# Designing a nanobody against ribosomal protein uL22

The target is large ribosomal subunit protein uL22 from Phycisphaerae.

Target sequence: MPYTNVHRGARISPTKVRPVMDLIRSKPIDQADSILRMCKRRAAVYILRALDAARENARSAGDLTSDQMRRLVVSDARVDSGPTMKRFQPKDRGRAHAIKKRTSHITIAVDVK

Starting nanobody, numbered sequentially along the chain: QVKLQQSGGGLVQPGGSLRLSCAASESIINALATGWYRQAPGNQRELVATILLFDYIGYADSVKGRFTISRDNAKNTVYLQMNNLEPGDTAVYYCNLQFDGDDDDTIDYWGQGTQVTVSS

Folding the sequences together gives this model.
Amino acid sequence: MPYTNVHRGARISPTKVRPVMDLIRSKPIDQADSILRMCKRRAAVYILRALDAARENARSAGDLTSDQMRRLVVSDARVDSGPTMKRFQPKDRGRAHAIKKRTSHITIAVDVK
Amino acid sequence: QVKLQQSGGGLVQPGGSLRLSCAASESIINALATGWYRQAPGNQRELVATILLFDYIGYADSVKGRFTISRDNAKNTVYLQMNNLEPGDTAVYYCNLQFDGDDDDTIDYWGQGTQVTVSS
């Protein structure tokens, strides 16, 4: 039974998230955790937060032994587009221009191997 | 432009301890990451320890259990406590401060470097 978390509305585009997801997919959670903490990519911290929450969901459910908790792997790592947010910045003598800030919904699931 | 001022390096015997400091000229409370890198002669600069957003902390395997990173947001200062130093820890240590930039980019600031020498 997988334990899942979704970090909704992460302030990063899905195209920046996907390469980091590829680094951790199917990895043991301790290895994935180490990869994310030492990754210079901005996406890593958002993914790490979802991973940490998924691990905590597994722990709080109370169904796994300590040994099974150590054997958790990243069974799903995917990103979906979230809302695009509009921002206006002053430019060219007070003319504002719209900029679009993409967001992501980051899904991490962990399961016993 | 953020300026980073490093201090605290020097010469120490194996098994000894040093504490590195890195004071920022502006607030660090909203930084994406703060961290320490090191570069020994002939090697590439490597990440040693970092504090990320939401207070996640990462360490290189070679320093886990011996080094501790911390920060004091009121003083805009990042620290690296280095215990049980080994000759292999000899390097120039650089602090790094990373902020959000535009379009999902980041802006990095670097300190001037502090020599740490572990003699045997």

Every structure and outcome here is a computed prediction, and nothing comes from a binding measurement.

## 1. What does Gln98→Ser do in CDR3?

Gln98→Ser is computed to be favorable, and the variant becomes the incumbent, the best design so far. The glutamine only grazes Lys40, in a target loop, whereas serine lies against it and forms a hydrogen bond. The shorter side chain may leave the lysine more room, since binder Ala33 now meets it too. Binder Asp103 gains a backbone hydrogen bond to target Lys16, while binder Asp104 lets go of target Ile12 and Ser13.

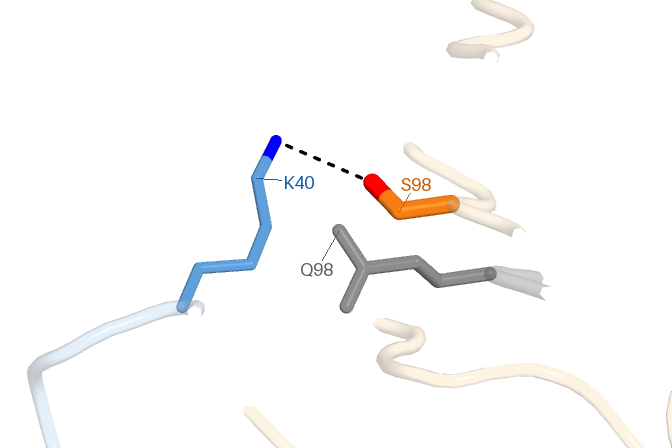
Gln98→Ser beside target Lys40, with the old side chain in gray, the new one in orange and the target in blue. In every panel, a dashed line is a polar contact in that particular model; the description keeps to bonds found in a majority of the models.

## 2. How does Tyr56→Phe fare in CDR2?

Tyr56→Phe is predicted to diminish binding and is dropped. The tyrosine rests on the target's helical residues Arg37, Leu48 and Arg49 and hydrogen-bonds to target Asp52. Phenylalanine keeps Leu48 and Arg49 and reaches Val45, but loses Arg37 and the bond. The missing hydroxyl probably anchors the ring.

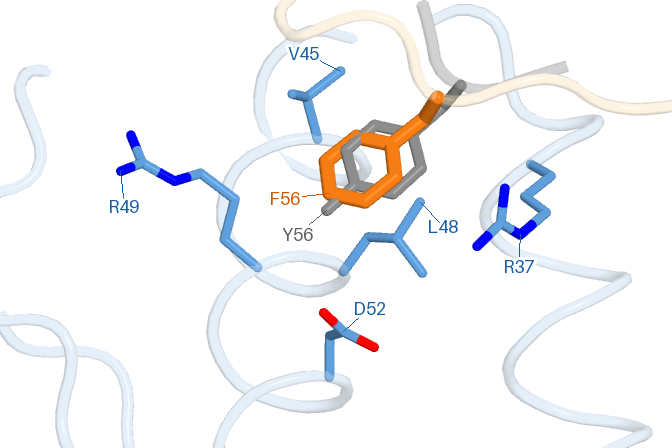
Tyr56→Phe among target Arg37, Val45, Leu48, Arg49 and Asp52.

## 3. What follows from Thr50→Ile/Phe54→Val/Tyr56→Trp?

With these CDR2 mutations the modelled interface deteriorates sharply, and the incumbent stays. Ile50 settles against target Met38 and Lys40, where threonine only brushed Arg37 and Met38. However, Val54 gives up phenylalanine's hold on target Val45 and Arg49, and Trp56 covers the tyrosine's site without bonding to target Asp52. Either loss could matter, but the trial cannot separate them.

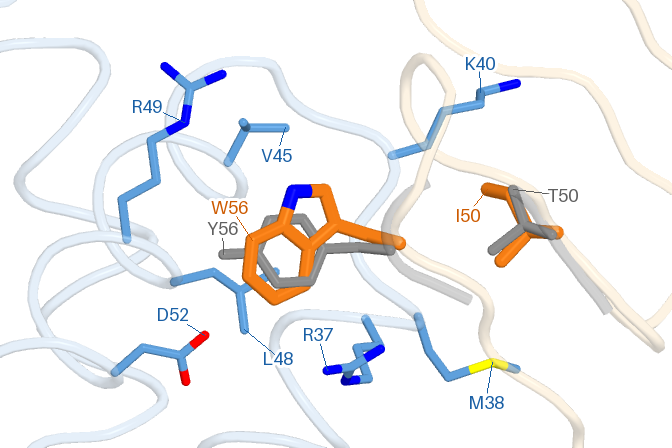
Tyr56→Trp and Thr50→Ile with target Arg37, Met38, Lys40, Leu48, Arg49 and Asp52.

## 4. What is the effect of Phe99→Tyr?

Phe99→Tyr leaves predicted binding about the same and is not kept. Neither ring makes lasting contact with the target from this CDR3 position, so the added hydroxyl has no evident partner there. Binder Asp103 loses its backbone bond to target Lys16 at little apparent cost.

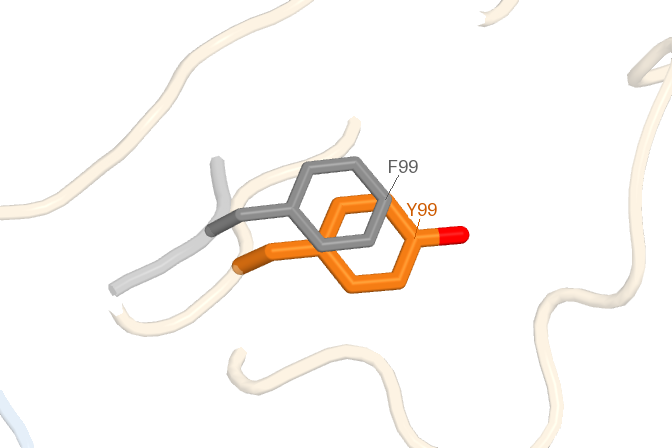
Phe99→Tyr, with no target residue near enough to draw.

## 5. How does the binder respond to Leu32→Phe/Tyr56→Asp/Asp104→Asn?

The variant is predicted to bind far worse and is discarded. In CDR1, Phe32 leans on target Arg42 as leucine did. In CDR3, Asn104 trades contact with target Lys16 for a hydrogen bond to Arg42. Asp56 forms salt bridges with target Arg37 and Arg49, but puts a negative charge beside target Asp52, the tyrosine's former partner.

That repulsion may contribute, though no mutation is isolated. Binder Tyr37 also loses its bond to target Lys40, Ser98 its packing against that lysine, and Leu52 its contact with target Arg37.

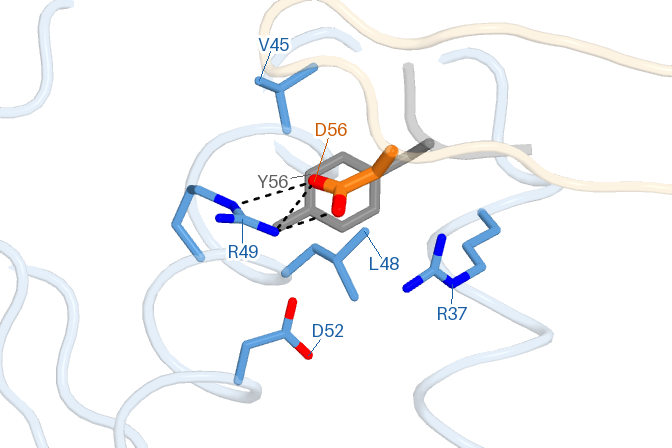
Tyr56→Asp among target Arg37, Val45, Leu48, Arg49 and Asp52.

## 6. What happens with Leu52→Met in CDR2?

Leu52→Met is computed to be strongly unfavorable, so leucine stays. Both side chains touch target Arg37 and Val45, so the local contacts do not explain the result. Elsewhere, binder Ser98 loses its grip on target Lys40, and Asp103 its backbone bond to target Lys16. The longer, more flexible methionine may shift how the binder sits.

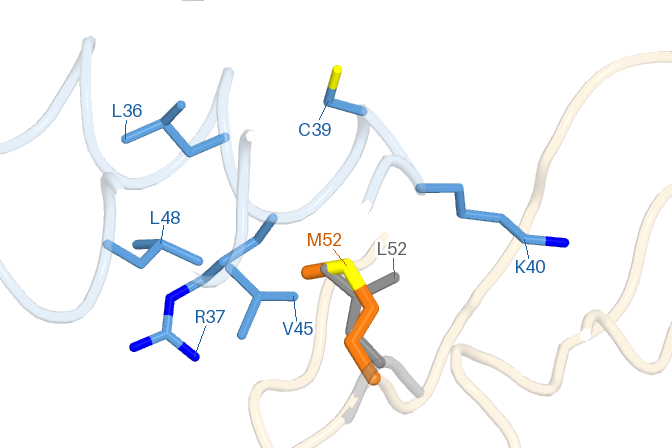
Leu52→Met near target Leu36, Arg37, Cys39, Lys40, Val45 and Leu48.

## 7. What does Asn96→Glu do at the base of CDR3?

Asn96→Glu is computed to be roughly neutral and is not adopted. A salt bridge replaces the asparagine's hydrogen bond to target Lys40, and binder Asp104 gains one with target Arg42. Meanwhile, binder Tyr37 and Asp103 lose their bonds to target Lys40 and Lys16, respectively. The gains and losses plausibly cancel.

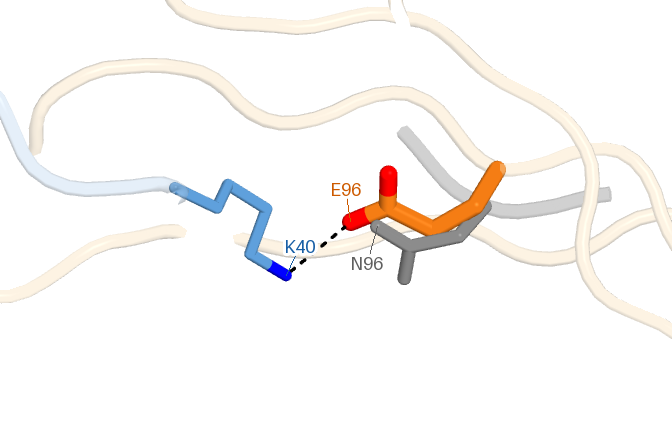
Asn96→Glu beside target Lys40.

## 8. How does Phe54→Val/Tyr59→Phe/Asp102→Ser compare?

This combination is predicted to bind worse, and the incumbent stands. Val54 again fails to reach target Val45 and Arg49. Position 59 in CDR2 skims target Met38 with either ring, and position 102 in CDR3 has no stable contact before or after. Binder Thr50 gains contact with target Met38, and Asp55 a salt bridge with target Arg49. The lost packing at 54 is the likeliest cause of the decline, though it is not isolated.

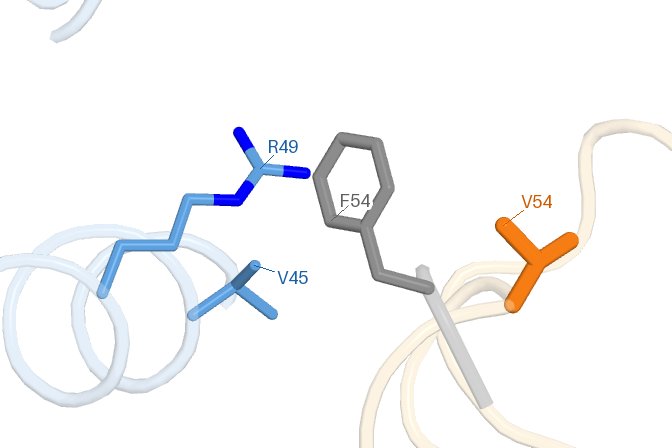
Phe54→Val with target Val45 and Arg49.

## 9. What comes of Thr34→Met/Leu53→Arg/Phe54→Leu?

The modelled interface improves, and all three mutations enter the incumbent. Leu54 preserves contact with target Val45 and Arg49, so an aromatic ring appears unnecessary there. Beside it in CDR2, Arg53 grazes target Arg42 as well as the Val45 that leucine brushed. Position 34 in CDR1 still has no lasting target contact.

Binder Thr50 now meets target Met38, and Asp104 pairs with target Arg42, while binder Tyr56 leaves target Arg49 and Asp103 loses its bond to target Lys16. No single mutation can take the credit.

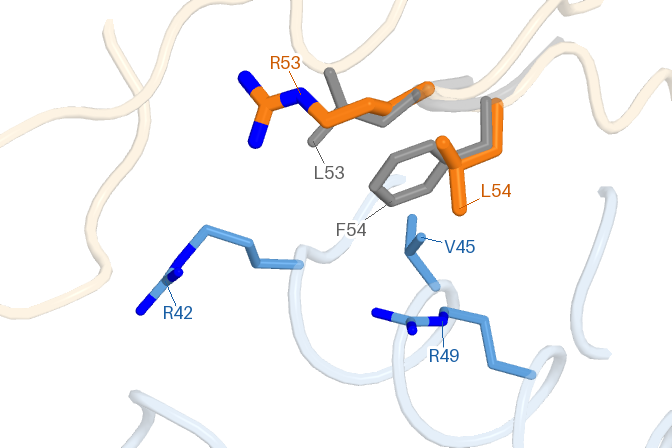
Phe54→Leu and Leu53→Arg near target Arg42, Val45 and Arg49.

## 10. What is the outcome of Thr50→His/Tyr56→Leu/Asp105→Glu?

Together they are predicted to diminish binding greatly, and none is kept. The variant has no reliable placement on the target, so its contacts are unknown. In the incumbent, Thr50 touches target Met38, Tyr56 bonds to target Asp52, and CDR3's Asp105 has no regular partner. Leucine cannot supply the tyrosine's bond, and histidine may crowd Met38, but both explanations are conjecture.

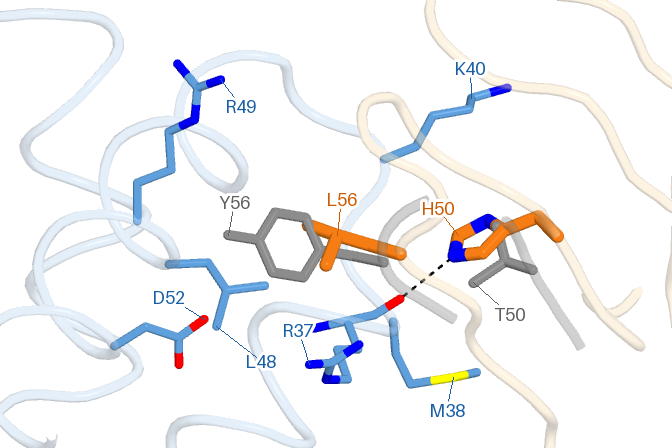
Tyr56→Leu and Thr50→His with target Arg37, Met38, Lys40, Leu48, Arg49 and Asp52.

## 11. Where does Leu52→Ile/Asn96→Asp/Asp104→Asn lead?

It leads to a variant predicted to bind much worse, with no trustworthy bound arrangement, and the incumbent remains. Each mutation alters an existing contact: binder Leu52 with target Arg37, Lys40 and Val45, Asn96 with Lys40, and Asp104 with Lys16 and Arg42. Isoleucine branches closer to the backbone, and Asn104 lacks the charge for a salt bridge to Arg42. Which change matters most is unresolved.

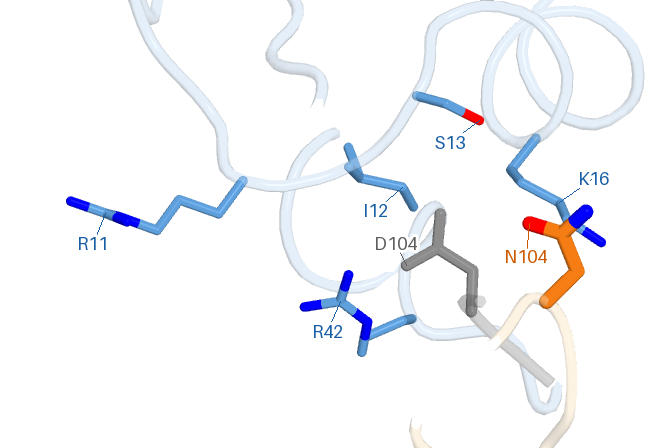
Asp104→Asn laid onto the earlier design's pose, near target Arg11, Ile12, Ser13, Lys16 and Arg42.

## 12. What about Thr50→Asp/Tyr59→Leu/Asp104→Trp?

This set is computed to be highly unfavorable and is dropped. How it would sit on the target is uncertain. It puts a charge where Thr50 met the target's nonpolar Met38, removes the ring that skimmed that methionine, and swaps Arg42's acidic partner at 104 for a bulky aromatic. Any of these could contribute.

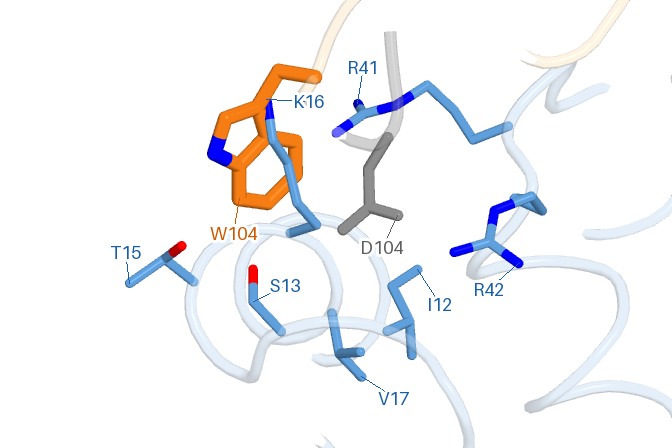
Asp104→Trp laid onto the earlier design's pose, near target Ile12, Ser13, Lys16, Arg41 and Arg42.

## 13. What does Leu54→Gly do?

The modelled interface deteriorates severely with Leu54→Gly, so leucine is retained. Glycine loses contact with target Val45 and Arg49 and may also loosen CDR2. Phenylalanine and leucine reach this patch while valine and glycine do not, which suggests that it takes a hydrophobic side chain of sufficient length.

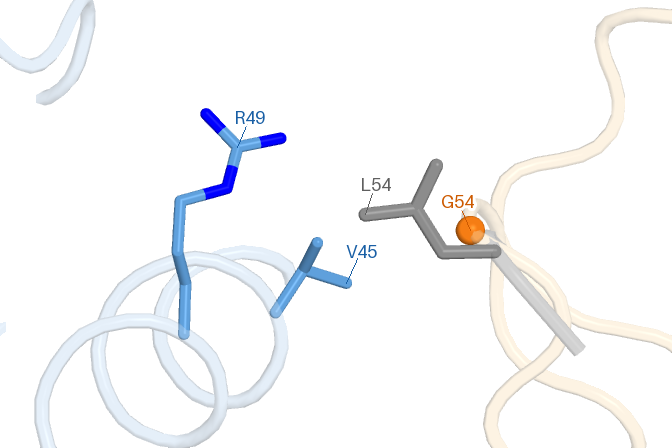
Leu54→Gly with target Val45 and Arg49.

## 14. How does Gly101→Thr fare in CDR3?

Gly101→Thr is predicted to boost binding and joins the incumbent. The glycine has no persistent target contact, whereas the threonine makes a backbone hydrogen bond to target Arg42. Because the bond uses the backbone, threonine may help by restricting the loop to a suitable shape.

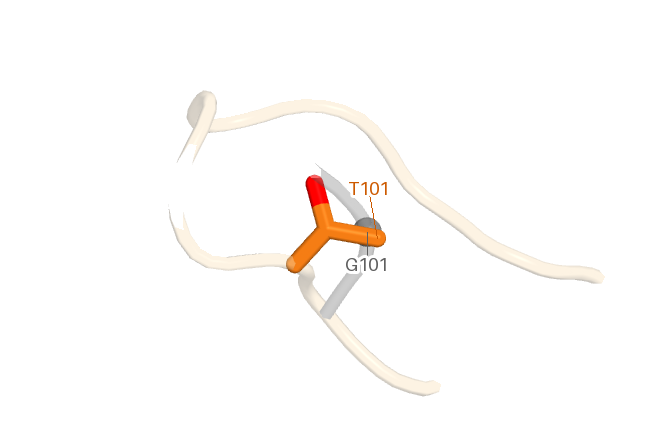
Gly101→Thr, with no target residue near enough to draw.

## 15. What is the effect of Ile29→Ser in CDR1?

The modelled interface is essentially unchanged by Ile29→Ser, and the mutation is left out. Neither residue engages the target consistently, which probably explains why a small polar side chain can stand in for a hydrophobic one.

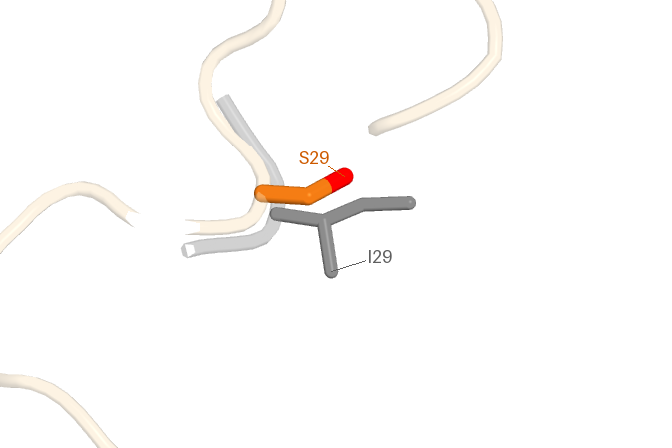
Ile29→Ser, with no target residue near enough to draw.

## 16. What follows from Asp105→Gly?

Asp105→Gly is predicted to bind about as well as the incumbent and is not carried forward. In the current design, the aspartate forms a salt bridge with target Lys16, and glycine offers nothing in its place. That bridge evidently adds little, perhaps because water competes for both charges.

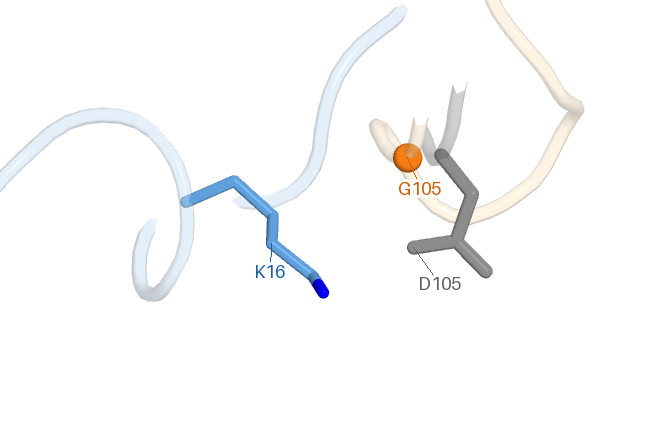
Asp105→Gly beside target Lys16.

## 17. What happens with Ala33→Ser in CDR1?

Ala33→Ser is predicted to diminish binding sharply, so alanine stays. Its methyl group sits against target Lys40, which serine hardly reaches. Binder Tyr37 loses its bond to that lysine, Leu32 its contact with target Arg41, and Thr101 its backbone bond to target Arg42. A hydroxyl may fit poorly beside the lysine's hydrocarbon stem and unsettle the neighboring contacts.

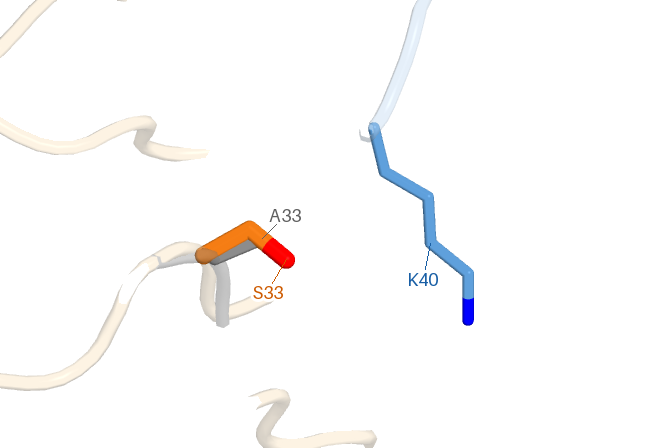
Ala33→Ser beside target Lys40.

## Which design is best overall?

The incumbent from trial 14 carries Thr34→Met/Leu53→Arg/Phe54→Leu/Gln98→Ser/Gly101→Thr. It is predicted to bind far better than the starting nanobody, and its interface is modelled with confidence.

Final sequence: QVKLQQSGGGLVQPGGSLRLSCAASESIINALAMGWYRQAPGNQRELVATILRLDYIGYADSVKGRFTISRDNAKNTVYLQMNNLEPGDTAVYYCNLSFDTDDDDTIDYWGQGTQVTVSS

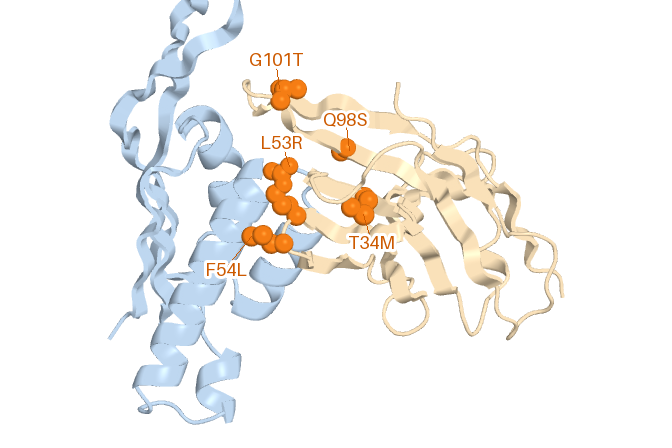
The final complex, with the target in pale blue, the binder in pale orange and side chains that differ from the start as orange spheres.

## What does this target want from a binder?

Around target Lys40, the predictions favor small residues and polar partners: binder Ala33 for packing, Ser98, Tyr37 and Asn96 for hydrogen bonds, and Asp108 for a salt bridge.

On the target's helical surface, they favor Leu52 against Arg37 and Val45, a leucine-sized or larger hydrophobic residue at 54 against Val45 and Arg49, and Tyr56 bonding to target Asp52.

At target Arg42, the preferred design uses Leu32 for packing, Asp100 and Asp104 for salt bridges, and the backbone of Thr101. Asp104 is replaced only in combinations, so its own contribution is uncertain. Binder positions 29, 99 and 105 tolerate the single mutations tried.

The predictions argue against serine at 33, methionine at 52, a short side chain at 54 and replacing Tyr56. Although the site is rich in basic residues, extra salt bridges do not by themselves ensure better predicted binding.